# Reading a minibinder interface with a DUF3006 protein, mutation by mutation

The target is a DUF3006 domain-containing protein, modelled with this sequence: MDGTYTGVVDRIEDGEIAVILLEEDEQVIEQVDIPADRLPEPARTDGGVLSVTLEDSEVVSMEYRPDATRERRESVQEKLDRLSERLSDREE

The starting design is an 85-residue minibinder: SLFKFPPPKKALEKGAEIVREIMSSEVFKKMSVEDQARVFGIVALAAPSSSMAMAIVKVATETMHPYLSEEEKEKFDGIMKEVMQ

Predicted starting complex, target first:
Amino acid sequence: MDGTYTGVVDRIEDGEIAVILLEEDEQVIEQVDIPADRLPEPARTDGGVLSVTLEDSEVVSMEYRPDATRERRESVQEKLDRLSERLSDREE
Amino acid sequence: SLFKFPPPKKALEKGAEIVREIMSSEVFKKMSVEDQARVFGIVALAAPSSSMAMAIVKVATETMHPYLSEEEKEKFDGIMKEVMQ
Repeated sequence: MDGTYTGVVDRIEDGEIAVILLEEDEQVIEQVDIPADRLPEPARTDGGVLSVTLEDSEVVSMEYRPDATRERRESVQEKLDRLSERLSDREE
Repeated sequence: SLFKFPPPKKALEKGAEIVREIMSSEVFKKMSVEDQARVFGIVALAAPSSSMAMAIVKVATETMHPYLSEEEKEKFDGIMKEVMQ
């Protein structure tokens, strides 16, 4: 598996192993596990978005994407607001 | 394609507990199918991880489908797709 993928930090197990979900076309296609201390520090927060480069299925570089992280969080919030508003739009 | 990478077993077990508790609510039982789907969508979007969100959607869908007509399934599934995009 070679290439650069969008990665999202899913969780950090036991404070030691970061589980990163790799996405292609907004679908999770693979999971990679790395030592948590290899994460860029800003990406150690909930839902951090990374650019992950693989060579022969090995992680060779990671770059934190602050704009993509913000956009992802905004998209989630937009969906929450829309779903919540539809529930409260009942008129009776 | 939904769930090419399935949620972990622990997430599915926790998801089943969450879905079961929601479905036992009298307020939930009186909702339309669309509002029932929106409740599950809100819960999934509030989940602490993508794996937990995927588990909630999967379990909710599998648990609800036997109770739904084909028309209701279409409505329910449409909302779940929007949540997971």

The site has two parts. The target's strands carry charged Asp10, Arg11 and Glu23 along with nonpolar Leu21 and Val28, and they meet the binder's N-terminal loop and the start of its helix 4. A target helix offers Val76, Leu80, Leu83 and Leu87 to binder helix 3, while its Lys79 and Arg82 meet the binder's C-terminal end.

Every structure here is a prediction, and every binding outcome is inferred from those structures rather than measured.

## The start of helix 4 and the tail

What happens when a variant changes serine 51 to methionine in binder helix 4? Predicted binding stays about the same. Ser51 hydrogen bonds to the target's Asp10 and Arg11, which methionine only grazes. Binder Leu45 also loses target Val76, but binder Leu2 and Phe3 gain contacts on the strands, which may compensate. The starting design remains the parent sequence, the one on which variants are built.

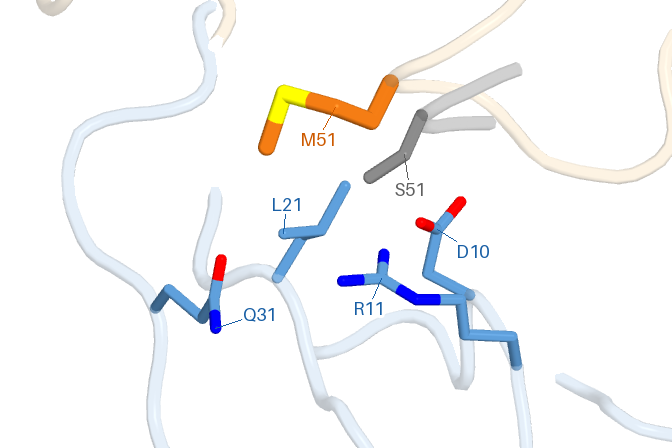
Serine 51 to methionine, with the old side chain in gray, the new one in orange, and target Asp10, Arg11, Leu21 and Gln31 in blue. In every panel, a dashed line is a polar contact in that particular model; the text follows the consensus of the predictions, so the two can differ.

Does changing glutamine 85 to glutamate, at the tip of the binder's tail, matter? The mutation is predicted to be harmless, but brings no gain and is not kept. Both residues make a hydrogen bond with target Lys79 that involves the backbone, and the added charge finds no salt bridge.

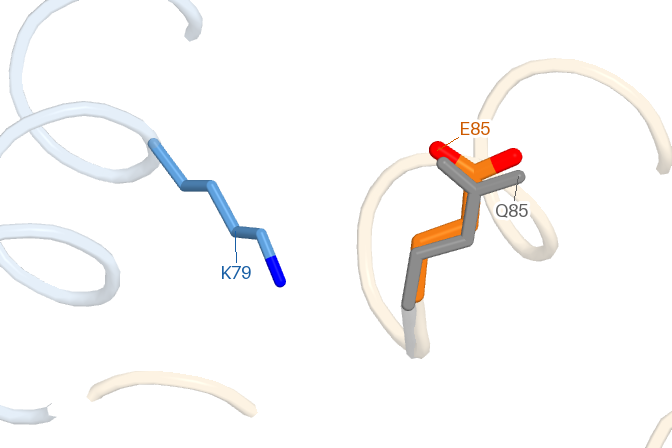
Glutamine 85 to glutamate, beside target Lys79.

## Along the target's helix

How does binder helix 3 respond to aspartate 35 to tryptophan together with isoleucine 42 to tyrosine? Predicted binding is far weaker. In the parent sequence, Asp35 rests against target Leu87 and forms a salt bridge with Arg90, while Ile42 sits against target Leu80 and Leu83. The variant cannot be placed reliably, so its contacts are unknown. Lost charge pairing and crowding by large rings are both plausible causes.

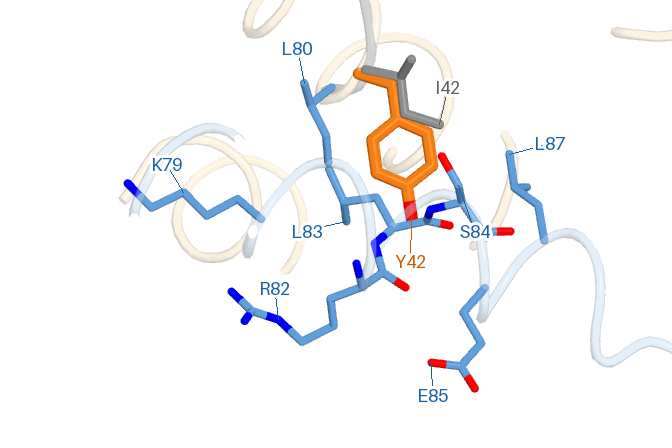
Isoleucine 42 to tyrosine, laid onto the parent's pose among target residues including Leu80, Leu83 and Leu87.

What about aspartate 35 to histidine, paired with valine 83 to methionine in helix 5? This combination is predicted to be very harmful. Histidine cannot supply the negative charge that pairs with target Arg90. The position of the binder becomes uncertain, so there is no telling whether residue 83 keeps its backbone hydrogen bond to target Lys79, or which mutation costs more.

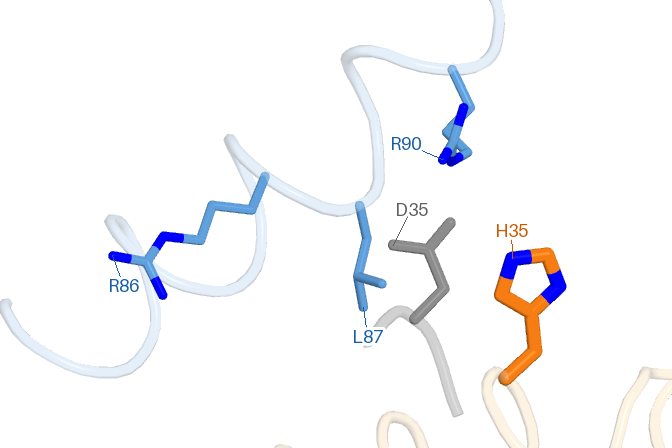
Aspartate 35 to histidine, near target Arg86, Leu87 and Arg90.

What comes of changing alanine 11 to phenylalanine in helix 1 and alanine 46 to leucine in helix 3? Predicted binding is stronger, and both mutations enter the parent sequence. Neither alanine makes steady contact with the target. Now Phe11 lies against target Arg11, Leu46 reaches target Leu80, and binder Lys10 gains a salt bridge to target Glu13. An aromatic ring suits arginine's flat, charged end, and leucines nest well together, so the larger side chains probably fill unused space. Their contributions cannot be separated here.

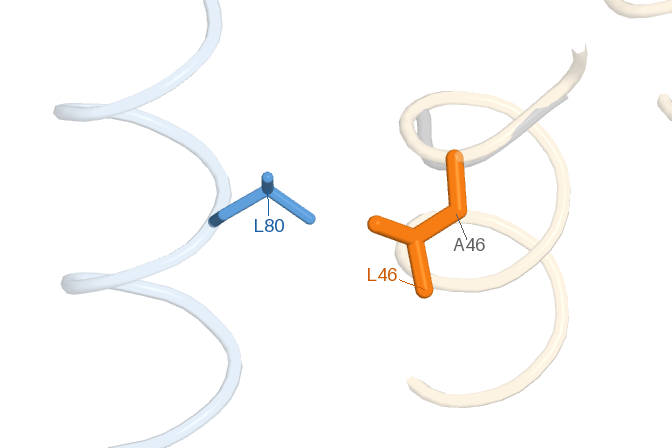
Alanine 46 to leucine, beside target Leu80.

## Between the helix and the strands

How does serine 50 to arginine, at the start of binder helix 4, fare? It is predicted to be helpful and joins the parent sequence. Arginine keeps serine's backbone hydrogen bond to target Asp10, stretches across the target's Leu21 and Val28, and forms a salt bridge with its Glu23. These gains apparently outweigh the nearby positive charge of target Arg72.

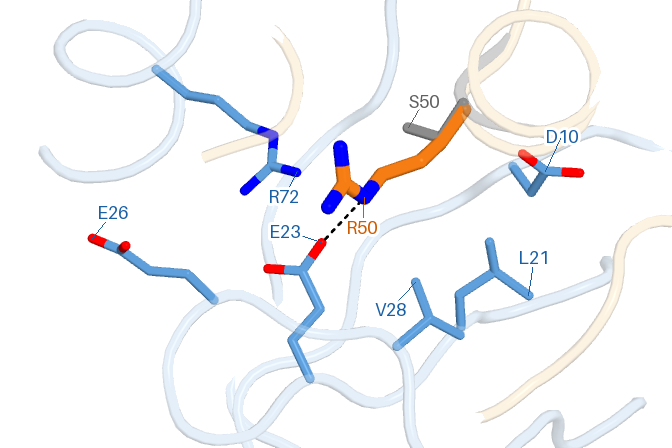
Serine 50 to arginine, with target Asp10, Leu21, Glu23, Glu26, Val28 and Arg72.

What does leucine 45 to tyrosine do in helix 3? The variant's predicted binding is much weaker. Leu45 fits against the target's Val76, Lys79 and Leu80. Tyrosine keeps these partners and adds target Leu83, but its binder neighbor Leu46 loses contact with Leu80. The longer, rigid side chain may wedge the helices apart, which would explain why an extra contact does not pay.

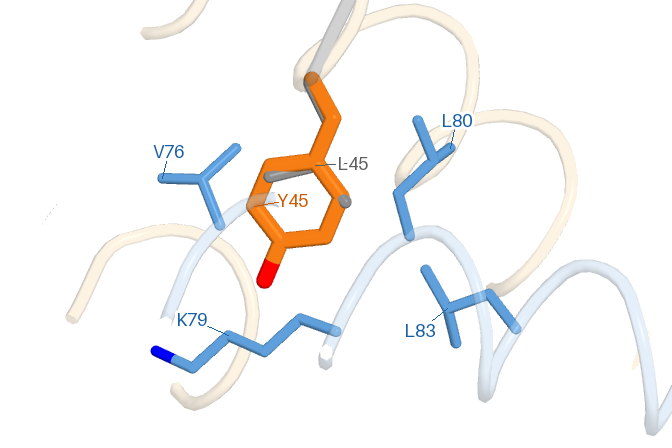
Leucine 45 to tyrosine, with target Val76, Lys79, Leu80 and Leu83.

And serine 49 to aspartate, in the loop between binder helices 3 and 4? This mutation is predicted to be harmful. Ser49 lies against target Asp10, and aspartate stays in that spot, bringing negative charges close together. Repulsion is the likely cost.

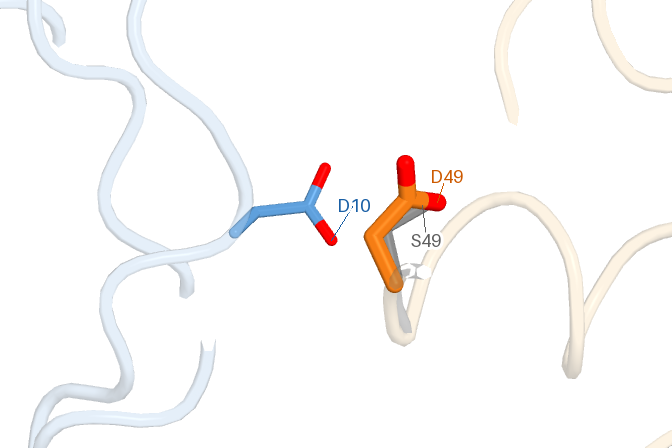
Serine 49 to aspartate, next to target Asp10.

## Across the strands

What follows from changing the binder's phenylalanine 11 to serine and arginine 50 to asparagine? Predicted binding becomes far weaker. Ser11 lacks the ring's steady contact with target Arg11. Asn50 retains the backbone hydrogen bond to target Asp10 and the contact with Leu21, but gives up target Val28 and the salt bridge to Glu23. Both side chains cover less of the strands, so both may contribute.

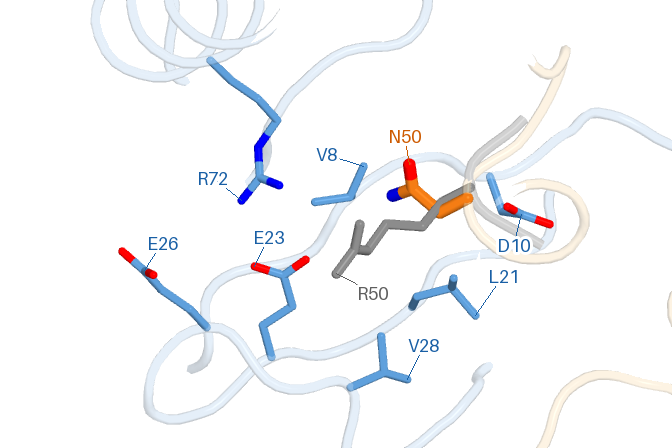
Arginine 50 to asparagine, among target residues including Asp10, Leu21, Glu23 and Val28.

How do the binder's terminal loops take phenylalanine 5 to threonine and glutamine 85 to aspartate? Together they weaken predicted binding. Phe5 spreads over the target strand from Val28 to Gln31, where threonine makes no lasting contact. Asp85 keeps the backbone hydrogen bond to target Lys79 but puts a negative charge near target Glu26, which Gln85 touches in this parent sequence. The lost ring seems the likelier cause, since glutamate at 85 is tolerated, although that result comes from an earlier parent.

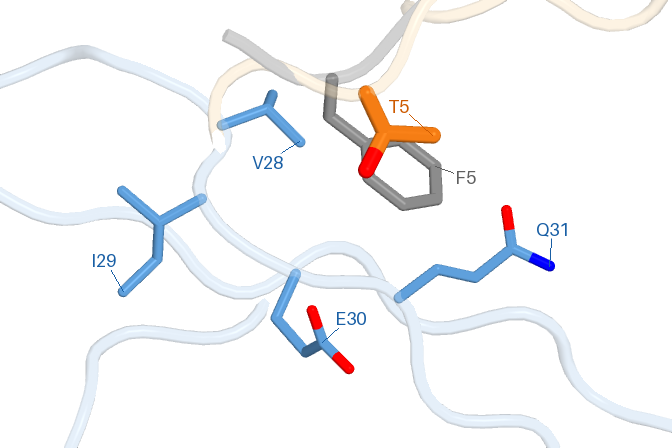
Phenylalanine 5 to threonine, along target Val28, Ile29, Glu30 and Gln31.

Does serine 51 to tryptophan in helix 4 make a difference? Predicted binding is essentially unchanged, and serine stays. Tryptophan keeps the backbone hydrogen bond to target Asp10. It trades serine's other hydrogen bonds for one to target Gln31 and for packing against the target's Asp10, Leu21 and Val28. Binder Arg50 loses Val28, however, so the neighbors may be competing for the same surface.

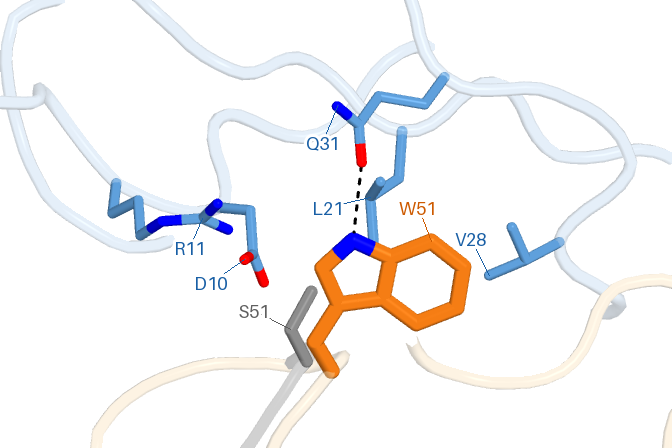
Serine 51 to tryptophan, with target Asp10, Arg11, Leu21, Val28 and Gln31.

## Helix 3 and its neighbors

What if a variant combines leucine 45 to tryptophan with arginine 50 to phenylalanine? The pair is predicted to be strongly harmful. Trp45 touches the same target residues as leucine. Phe50 holds on to target Asp10, Leu21 and Val28 but cannot form the salt bridge with Glu23. Farther away, binder Glu82 loses its backbone hydrogen bond to target Lys79 and its salt bridge to target Arg82. As with tyrosine, a large ring at 45 may disturb the fit along the target helix, though position 50 could share the blame.

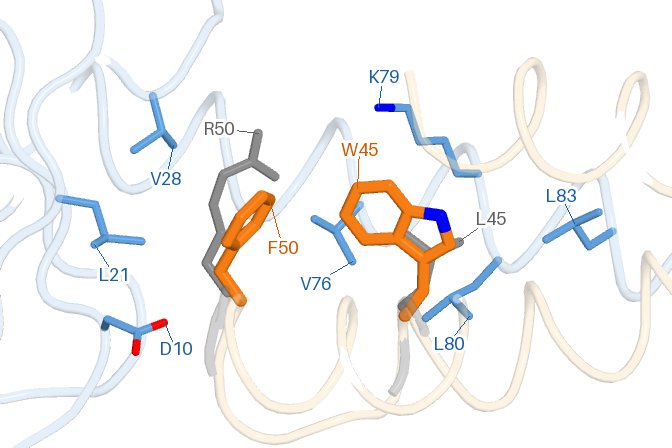
Arginine 50 to phenylalanine and leucine 45 to tryptophan, among target residues including Leu21, Val28, Val76 and Leu80.

How do aspartate 35 to leucine and glycine 41 to isoleucine, both in helix 3, play out? Predicted binding is far weaker, and the model offers no dependable arrangement of the complex. Leucine cannot replace the salt bridge to target Arg90. Gly41 only skims target Leu83, and there may be no room there for a branched side chain. Every variant lacking Asp35 fares very poorly, but each also carries another mutation.

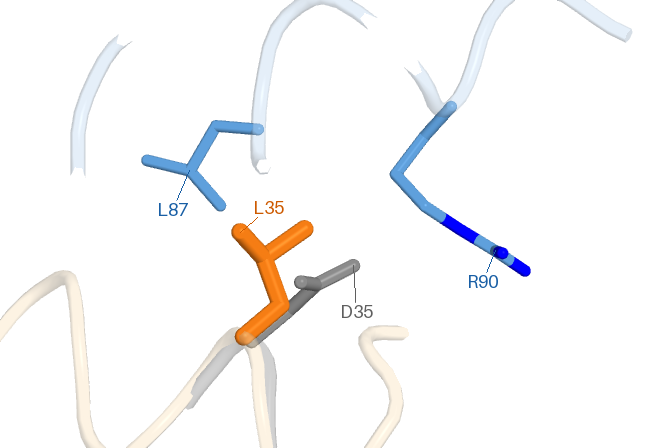
Aspartate 35 to leucine, laid onto the parent's pose beside target Leu87 and Arg90.

## The loops and helix ends

What is the effect of lysine 4 to valine with serine 49 to lysine, both in binder loops? They are predicted to be harmless without helping, so the parent sequence stands. Either residue at 4 merely brushes the target around Gln27 and Val28. Lys49 touches target Arg11 as well as Asp10 but forms no salt bridge, and binder Arg50 loses target Val28. A positive charge may gain little where the target sets an acid beside a base.

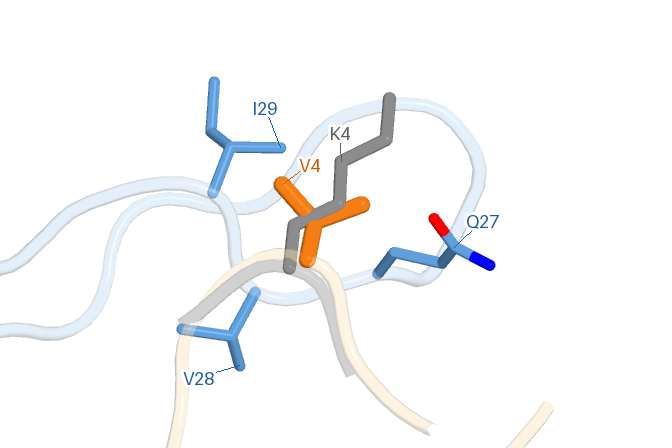
Lysine 4 to valine, near target Gln27, Val28 and Ile29.

Where do proline 8 to glutamate, in the N-terminal loop, and arginine 50 to leucine lead? Predicted binding is stronger, and this variant becomes the parent sequence. Pro8 hardly reaches target Arg11, whereas Glu8 forms a salt bridge with it and a hydrogen bond with target Gln31. Leu50 keeps the backbone hydrogen bond to target Asp10 and settles against the target's nonpolar Val8 and Leu21. It gives up target Glu23 and Val28, but also removes the like charge near target Arg72. Either mutation could drive the gain, and the Glu23 salt bridge appears dispensable in this combination.

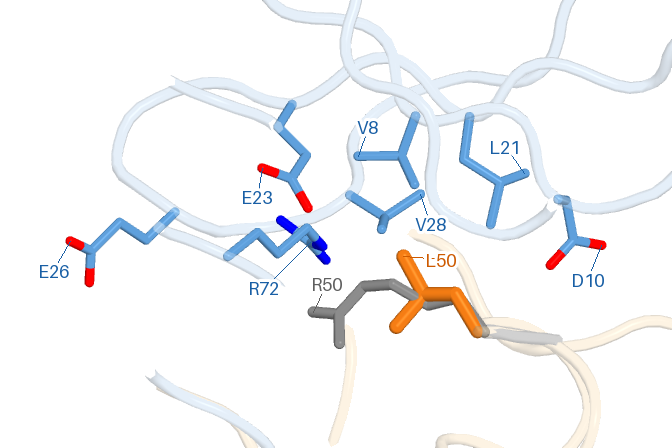
Arginine 50 to leucine, among target residues including Val8, Asp10, Leu21, Glu23 and Arg72.

What happens with methionine 54 to leucine in helix 4 and valine 83 to tryptophan in helix 5? Predicted binding is much weaker, and neither is kept. Residue 54 still touches target Val28, residue 83 retains its backbone hydrogen bond to target Lys79, and binder Ser1 and Phe5 even gain hydrogen bonds to the strands. The contacts do not explain this loss.

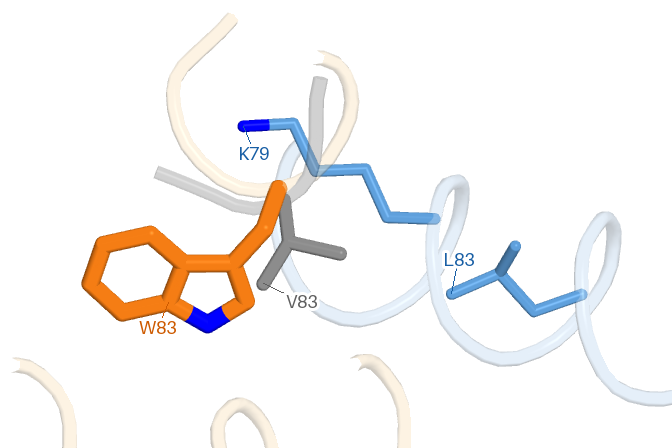
Valine 83 to tryptophan, near target Lys79 and Leu83.

## The whole interface

The best design of the series carries proline 8 to glutamate, alanine 11 to phenylalanine, alanine 46 to leucine and serine 50 to leucine. Its predicted binding is far stronger than that of the starting design, and its interface is modelled with confidence.

Its sequence is: SLFKFPPEKKFLEKGAEIVREIMSSEVFKKMSVEDQARVFGIVALLAPSLSMAMAIVKVATETMHPYLSEEEKEKFDGIMKEVMQ

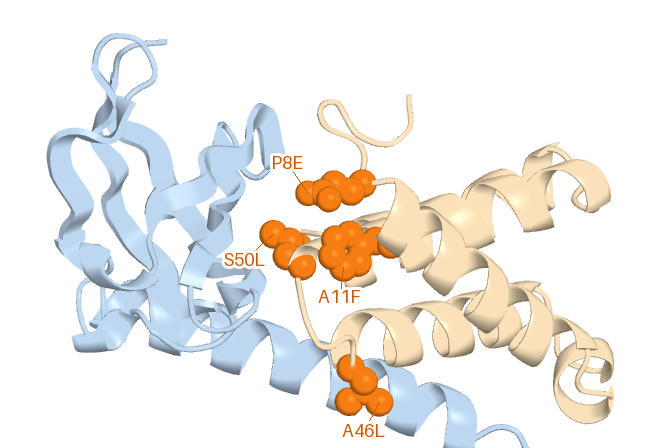
The final complex, with the target in pale blue, the binder in pale orange and the side chains that differ from the start as orange spheres.

Along the target's helix, the predictions favor medium-sized nonpolar side chains: the binder's Val39, Ile42, Leu45 and Leu46. Acidic binder residues flank this strip, with Asp35 paired to target Arg90 and Glu82 to target Arg82.

On the strands, they favor a binder with aromatic rings at 5 and 11, an acid at 8 facing target Arg11, and Lys10 facing target Glu13. Position 50 does best with a side chain that reaches the nonpolar patch around target Leu21 while the backbone hydrogen bond to Asp10 holds, as leucine does alongside Glu8. Binder position 51 is permissive.

The predictions argue against large rings at binder position 45 and an acid at 49. With less certainty, because these mutations come in pairs, they also argue against shrinking Phe5 or Phe11, removing the charge at 35, and adding bulk at 41, 42 or 83.